# Editing an antibody Fv against Immunity protein 50

The target is Immunity protein 50 of a polymorphic toxin system from Actinomycetes.

Target sequence: MTYVPNALLSRLVGDRLVAVTFVLDDYLQLQFDAADMNVDAWPRVTHVDRTWTAVDLGYADSLRHLCGATVTSTSERAGDGLRITFDTGEIHIDPTRDEVHVEVAVLTLRPEPGSRHPGEWMCWRVGEDSFEHLR

Starting Fv, numbered sequentially along each chain: VH: QITLKESGPTLVKPTQTLTLTCTFSGFSLDEPGVAVSWIRQPPGKALEWLALIFENGGTENNPSLKSRLTVTKDTSKNQVVLTMTNMDPVDTATYYCARSGPYPEFDYWGQGTLVTVSS VL: DIQMTQSPSSLSTSVGDRVTITCRASQGIKRKLAWYQQKPGKAPKLLIYEASTLQSGVASRFSGSGSGTDFTFTISSLQPEDVATYFCQQVYSYPFTFGQGTKLEIK

The predicted pose of the binder on its target:
Amino acid sequence: MTYVPNALLSRLVGDRLVAVTFVLDDYLQLQFDAADMNVDAWPRVTHVDRTWTAVDLGYADSLRHLCGATVTSTSERAGDGLRITFDTGEIHIDPTRDEVHVEVAVLTLRPEPGSRHPGEWMCWRVGEDSFEHLR
Amino acid sequence: QITLKESGPTLVKPTQTLTLTCTFSGFSLDEPGVAVSWIRQPPGKALEWLALIFENGGTENNPSLKSRLTVTKDTSKNQVVLTMTNMDPVDTATYYCARSGPYPEFDYWGQGTLVTVSS
Amino acid sequence: DIQMTQSPSSLSTSVGDRVTITCRASQGIKRKLAWYQQKPGKAPKLLIYEASTLQSGVASRFSGSGSGTDFTFTISSLQPEDVATYFCQQVYSYPFTFGQGTKLEIK
Repeated sequence: MTYVPNALLSRLVGDRLVAVTFVLDDYLQLQFDAADMNVDAWPRVTHVDRTWTAVDLGYADSLRHLCGATVTSTSERAGDGLRITFDTGEIHIDPTRDEVHVEVAVLTLRPEPGSRHPGEWMCWRVGEDSFEHLR
Repeated sequence: QITLKESGPTLVKPTQTLTLTCTFSGFSLDEPGVAVSWIRQPPGKALEWLALIFENGGTENNPSLKSRLTVTKDTSKNQVVLTMTNMDPVDTATYYCARSGPYPEFDYWGQGTLVTVSS
Repeated sequence: DIQMTQSPSSLSTSVGDRVTITCRASQGIKRKLAWYQQKPGKAPKLLIYEASTLQSGVASRFSGSGSGTDFTFTISSLQPEDVATYFCQQVYSYPFTFGQGTKLEIK
């Protein structure tokens, strides 16, 4: 199957963000209704007119406030990274070259309950797809 | 069942170009997050990663060797090809191809092929 | 390049013993570390990825731990079929690099 930008990330549309886990010295995990996403660098978080980065006071609160929100759209674009847009805000995964070296993010889509089919996954890496600009 | 197999010459003279082919089955190199790497192991020594090729055709090469390495793929044949120029006796090693995905660690390996470089 | 240093370089112990092998990275690599088993004349076999996650089909006596620079691989109760060389590998940054290996033998 040839990769189509946003084909897998857009599978999050309609899911809620149900948990956020800070794994020290490793990744940020975003848990959705039917998917998990590990992000190897701190994404930007936007609510209304304000954007938080990892150095801002209240960054963890900005992620917590997205819990319960529903994904309304997603995008993958060269030079722009990954965007997950919620009814109440947005997560923007666009790390700097110093923040990531190989993996940027891994999405794992869980199979439907009772399905015999394995889940699907996507790994975004430095230098390919939406992260070609980090080469 | 995922399998990979290396093929090519087992004896190469110094200065010649080595061409090895990795033929695989049970997966396609156009699947999201899949990559195929080449790794070598000189007799009795540590493994050395050489290069990889991603599903989109992009490559990463070991910088110590990057001017000598070319990796290409033929998705319709389930093949990846390594070309390494200007071979030297220090390049004598067992050469492996291996798959990764979704994580970068190599979950499936070929059996390896010993390439000897000597006059 | 990130150097991976294993200890010990060789180890001889008895069936049923606990085996511990360590791997140190020359700089922080988060949990981007694999452990492989390699028997003579064979390709490496992935045992553990992401420092501690057991690969499918791998026996539960194998385990891994650590993050940052210091990593540990353990066989809880050595079996005869575990005679092999064990390698760590970082996948944190290019080029990917391997430890020099630990040869494991049974007394």

All structures and binding outcomes here are computed predictions, and none has been measured.

## The heavy and light chain loops

Round 1 makes VH G33Q/P104T. VH G33, in CDR-H1, hydrogen-bonds through its backbone to target R125, and VH P104, in CDR-H3, rests against target E103. The pair does essentially nothing to predicted binding and is not kept. Glutamine reaches target W121 and M122, and threonine hydrogen-bonds to target E103, so added contacts need not bring a gain.

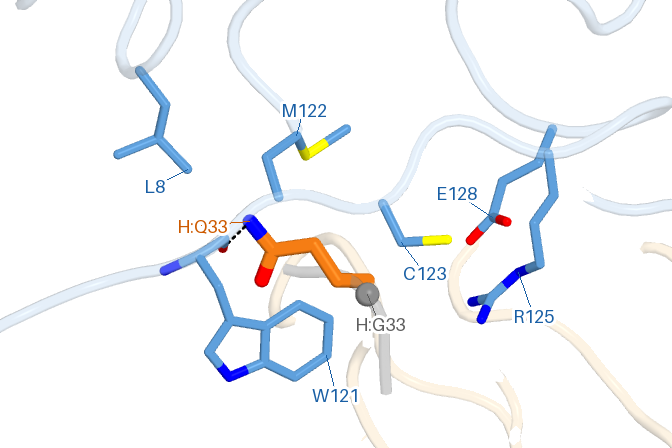
VH G33Q near target W121, M122 and R125, with the old side chain gray, the new one orange and the target blue. The close-ups each come from a single predicted structure, whose polar contacts are dashed; the text counts only contacts that most of the models share.

Round 2 makes VL R31K in CDR-L1, where arginine forms a salt bridge with target D26. The variant is predicted to perform on par with the starting design, which stays. Lysine still touches target D26 but loses the bridge, suggesting that this bridge contributes little.

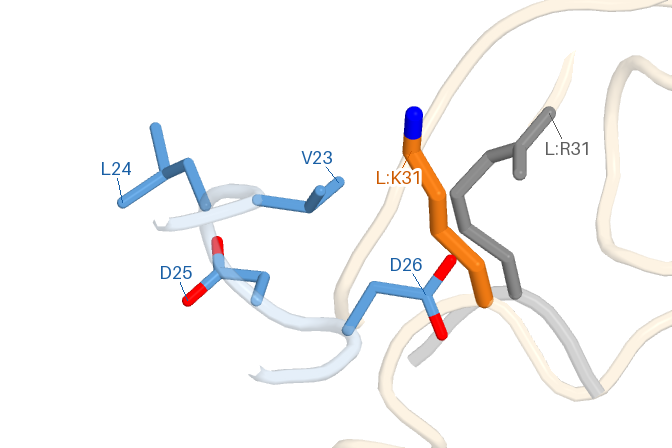
VL R31K beside target D25 and D26.

Round 3 combines VH P32E/P104Y with VL F96S. VH P32 lies against target Y3, L8 and M122, VH P104 against target E103, and VL F96 against target V102. The modelled hold is far looser, and the edits are dropped. No reliable bound arrangement emerges. Lost nonpolar packing is plausible, but no single edit can be blamed.

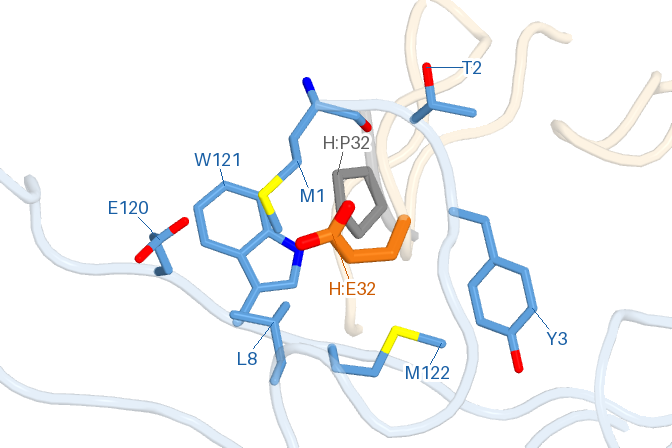
VH P32E near target Y3, L8 and M122.

Round 4 tries VL Y92R in CDR-L3, replacing a tyrosine that leans on and hydrogen-bonds to target H101. Predicted binding drops sharply, so tyrosine stays. The new contacts are uncertain, but a flexible, charged arginine probably substitutes poorly for a ring against histidine.

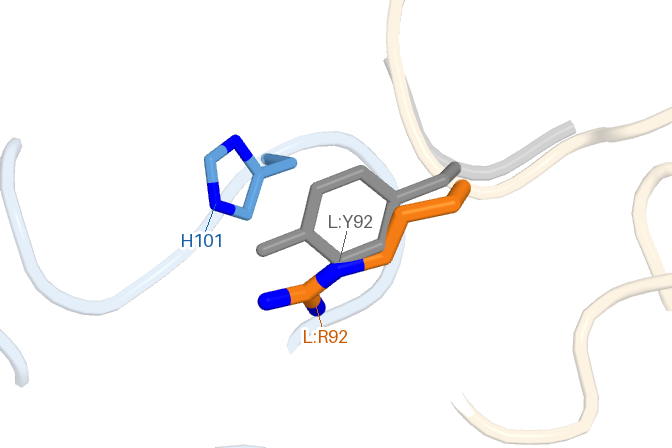
VL Y92R beside target H101.

Round 5 joins VH F54Y/P104S with VL F96L. VH F54, in CDR-H2, lies against target R125 and E128, while VH P104 and VL F96 meet target E103 and V102. The set is predicted to leave binding about unchanged and is not kept. Tyrosine preserves the ring's contacts, serine only grazes the target, and leucine finds no steady partner. VH D30 trades contact with target M1 for a backbone hydrogen bond to target Y3, so gains and losses may cancel.

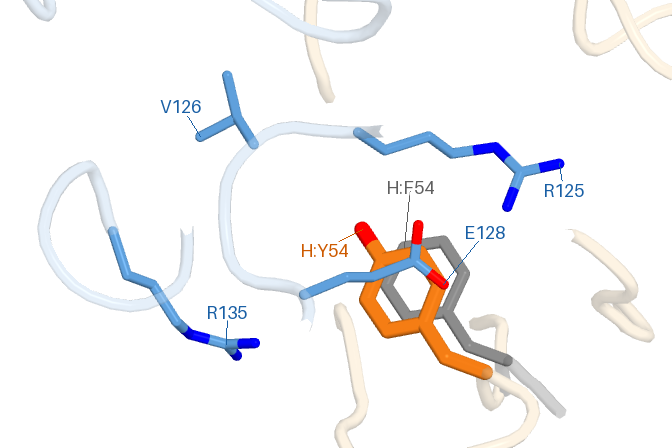
VH F54Y near target R125 and E128.

## Around the target's W121 to R125 strand

Round 6 combines VH G33H/P102M with VL K30R. VH G33 bonds to target R125, VH P102 touches target W121, and VL K30 lies along target D25 and D26, bonding to the backbones of target D26 and D40. These edits make a better predicted binder, and all carry forward. Histidine keeps the backbone bond, covers target W121 through C123 and bonds to the C123 backbone. Methionine spans target W121 and V106, while VH Y103 loses the latter. Arginine repeats lysine's contacts, so fuller heavy chain packing may explain the gain, though no edit is isolated.

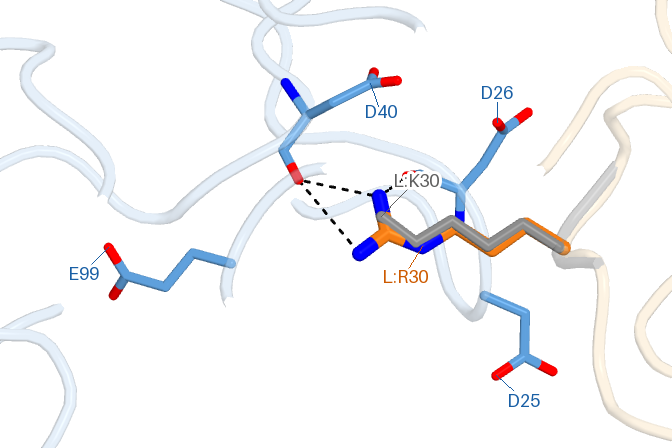
VL K30R near target D25, D26 and D40.

Round 7 makes VH F54L with VL Y92R/S93T. VH F54 contacts target R125 and E128, and both VL residues touch target H101. The set greatly reduces predicted binding relative to the best design so far and is discarded. The complex cannot be placed reliably. VL Y92R, already damaging alone, could suffice to explain this.

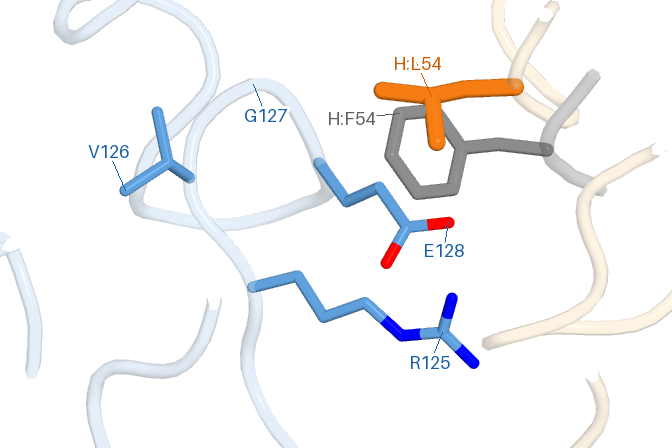
VH F54L near target R125 and E128.

Round 8 tests VH P104S alone, removing a proline that sits against target V102 and E103. The variant is expected to perform worse, so proline stays. Serine hydrogen-bonds to target R125, and VH Y103 regains target V106, but in this setting these apparently fail to repay the loss of proline's packing or rigidity.

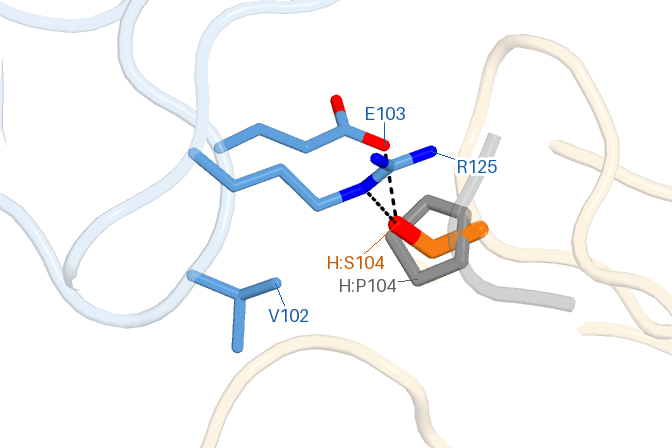
VH P104S among target V102, E103 and R125.

Round 9 makes VH F54Y/M102L, where phenylalanine meets target R125 and E128 and methionine meets target V106 and W121. The computed hold is much looser, and neither edit is kept. There is no dependable structure to inspect. Branched leucine may fit less well than flexible methionine, but the tyrosine could equally be responsible.

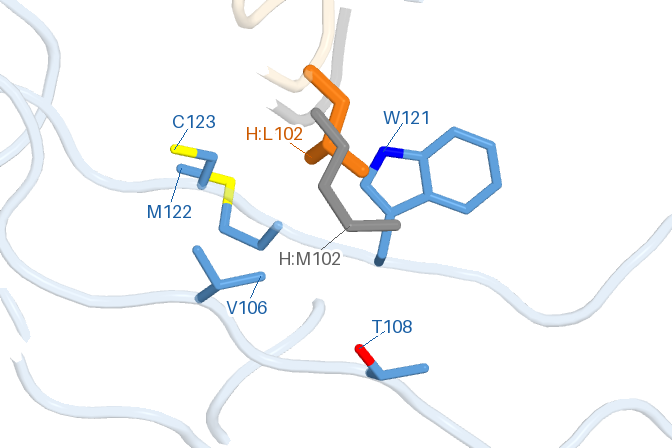
VH M102L near target V106 and W121.

Round 10 tries VH H33Y/M102I. Histidine lies along target W121 through C123, and methionine against target V106 and W121. Modelled binding falls steeply, and both edits are dropped. The new geometry is unresolved, although a larger ring or a branched side chain might crowd the strand.

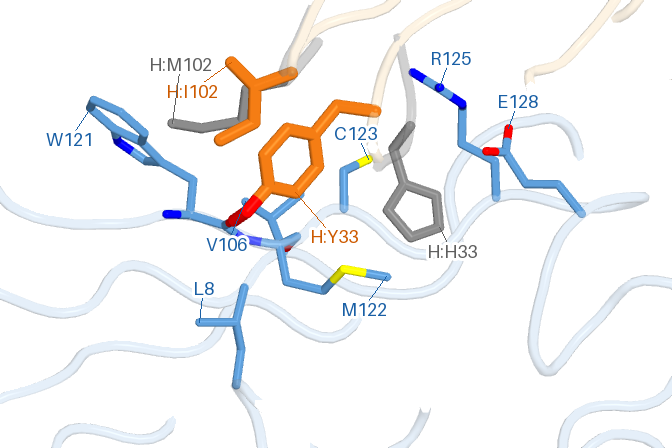
VH H33Y/M102I near target V106, W121, M122 and C123.

Round 11 isolates VH F54Y, at the ring touching target R125 and E128. It is predicted to weaken binding greatly, so phenylalanine stays. No trustworthy arrangement shows why, but this edit could account for round 9 by itself. Since round 5 tolerates it, room for the hydroxyl probably depends on the surrounding residues.

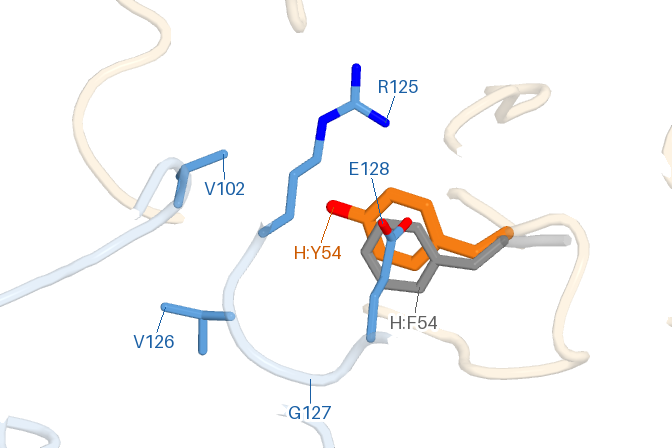
VH F54Y near target V102, R125 and E128.

## The acidic loops and their neighbors

Round 12 makes VH A35I/E55R/P104S. Alanine grazes target R125, glutamate sits near the like-charged target E128 and D129, and proline contacts target V102 and E103. The result is a better predicted binder, and all three edits carry forward. Isoleucine presses against target R125, arginine meets target Y3 and forms a salt bridge with target D129, and serine bonds to target E103. VH T59 also gains a backbone bond to target R135. Turning repulsion into attraction is a likely contributor, though it is not tested alone. Given round 8, the serine may be helped by its new neighbors or simply carried along.

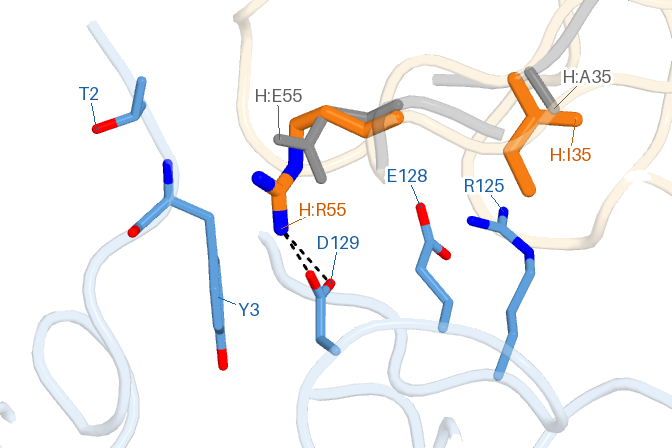
VH A35I/E55R near target Y3, R125 and D129.

Round 13 pairs VH H33F with VL K32Y. Histidine touches target W121 and M122 and bonds to the W121 backbone, while lysine forms salt bridges with target D40 and E103. The pair greatly reduces computed binding and is discarded. Phenylalanine still touches target W121 but cannot make histidine's side-chain bond. Tyrosine reaches both acids without balancing their charge, and the bridge from VH E60 to target R135 disappears. Any of these polar losses could matter.

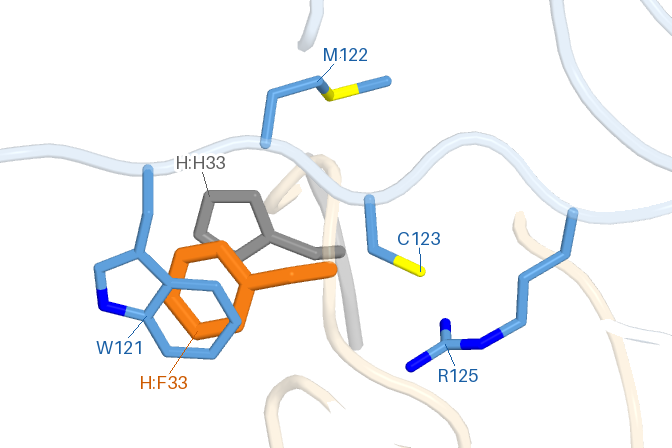
VH H33F beside target W121 and M122.

Round 14 makes VH P32G, removing a proline that now rests on target Y3. The variant is predicted to perform better and becomes the best design so far. Glycine only skims the target, but VH V34 gains contact with target W121, while VH T59 and E60 lose their links to target R135. A more flexible CDR-H1 may settle better against the strand.

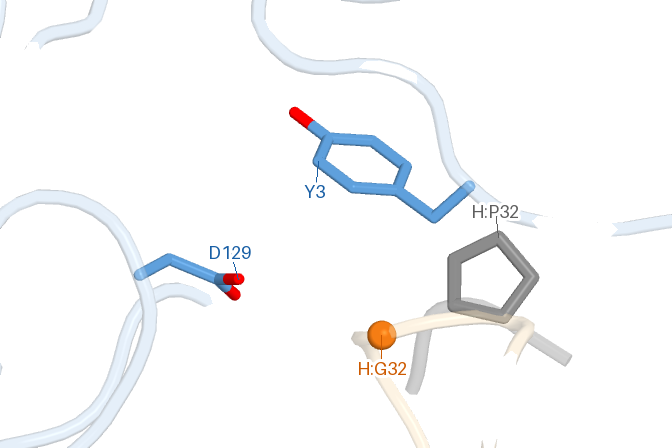
VH P32G near target Y3 and D129.

Round 15 combines VH E31R with VL Y94R/F96H. The glutamate brushes target M1 and Y3, and both VL rings lie against target V102. The predicted hold is looser, and the edits are dropped. VH R31 stays marginal, VL R94 keeps target V102 and bonds to the target V126 backbone, and VL H96 hardly reaches the valine. Polar replacements may suit this nonpolar spot poorly, and VH N56 and S104 also lose hydrogen bonds.

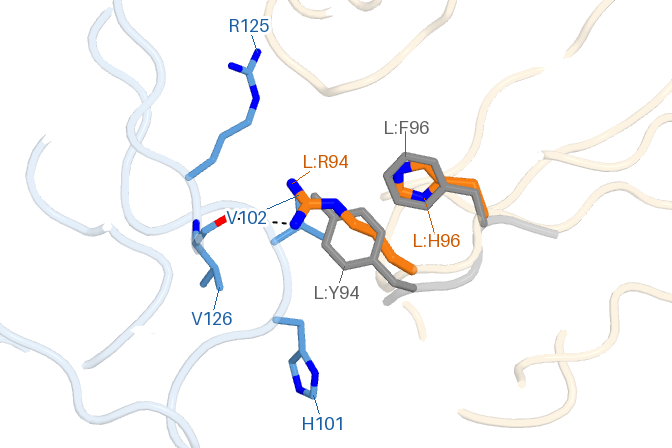
VL Y94R/F96H near target V102 and V126.

Round 16 tries VH H33G with VL V91W. Histidine contacts target W121, M122 and R125, and valine just reaches target V102. Predicted binding rises, and both edits are kept. Glycine retains the backbone bond to target R125, and tryptophan hydrogen-bonds to target E103. VH T59 and E60 regain target R135, while VH V34 leaves target W121. Shedding bulk on one chain and adding it on the other may reseat the Fv, but the two effects cannot be separated.

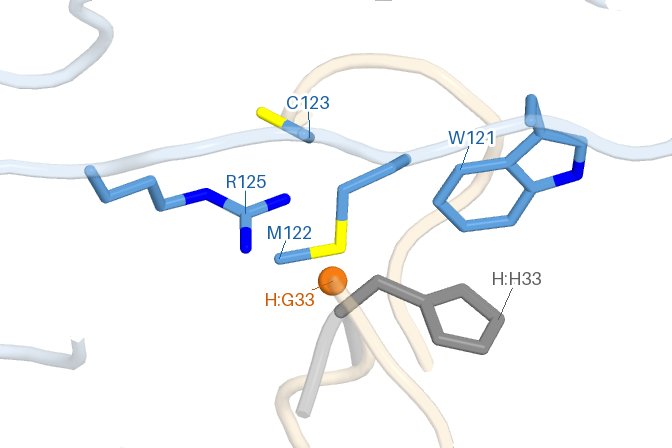
VH H33G near target W121, M122 and R125.

## The whole interface

The best design overall comes from round 16 and is predicted to bind far better than the start. It carries VH P32G/A35I/E55R/P102M/P104S and VL K30R/V91W, with VH position 33 back at glycine.

Final sequence: VH: QITLKESGPTLVKPTQTLTLTCTFSGFSLDEGGVIVSWIRQPPGKALEWLALIFRNGGTENNPSLKSRLTVTKDTSKNQVVLTMTNMDPVDTATYYCARSGMYSEFDYWGQGTLVTVSS VL: DIQMTQSPSSLSTSVGDRVTITCRASQGIRRKLAWYQQKPGKAPKLLIYEASTLQSGVASRFSGSGSGTDFTFTISSLQPEDVATYFCQQWYSYPFTFGQGTKLEIK

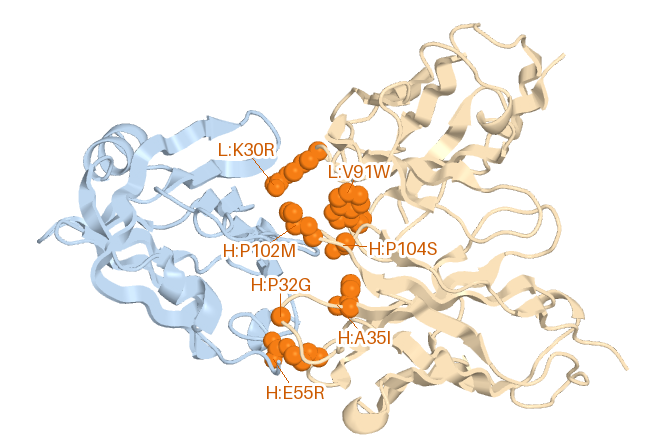
The final complex, with the target pale blue, the binder pale orange and side chains that differ from the start as orange spheres.

The predictions favor positive side chains facing this target's acids: VH R55 at target D129, VL K32 at target D40 and E103, and lysine or arginine at VL positions 30 and 31 near target D26. They favor nonpolar packing from VH M102 on target V106 and W121 and from VH I35 on target R125. Aromatic rings suit VH F54 by target E128, VL Y92 by target H101, and VL Y94 and F96 by target V102. Hydrogen-bond donors VL W91 and VH S104 serve target E103, though both are favored only in combination with other edits, and glycine suffices at VH positions 32 and 33.

The predictions argue against arginine at VL position 92 and, in most settings tried, against replacing VH F54. Combined edits also suggest avoiding phenylalanine or tyrosine at VH position 33, loss of charge at VL position 32, and polar replacements for the rings around target V102.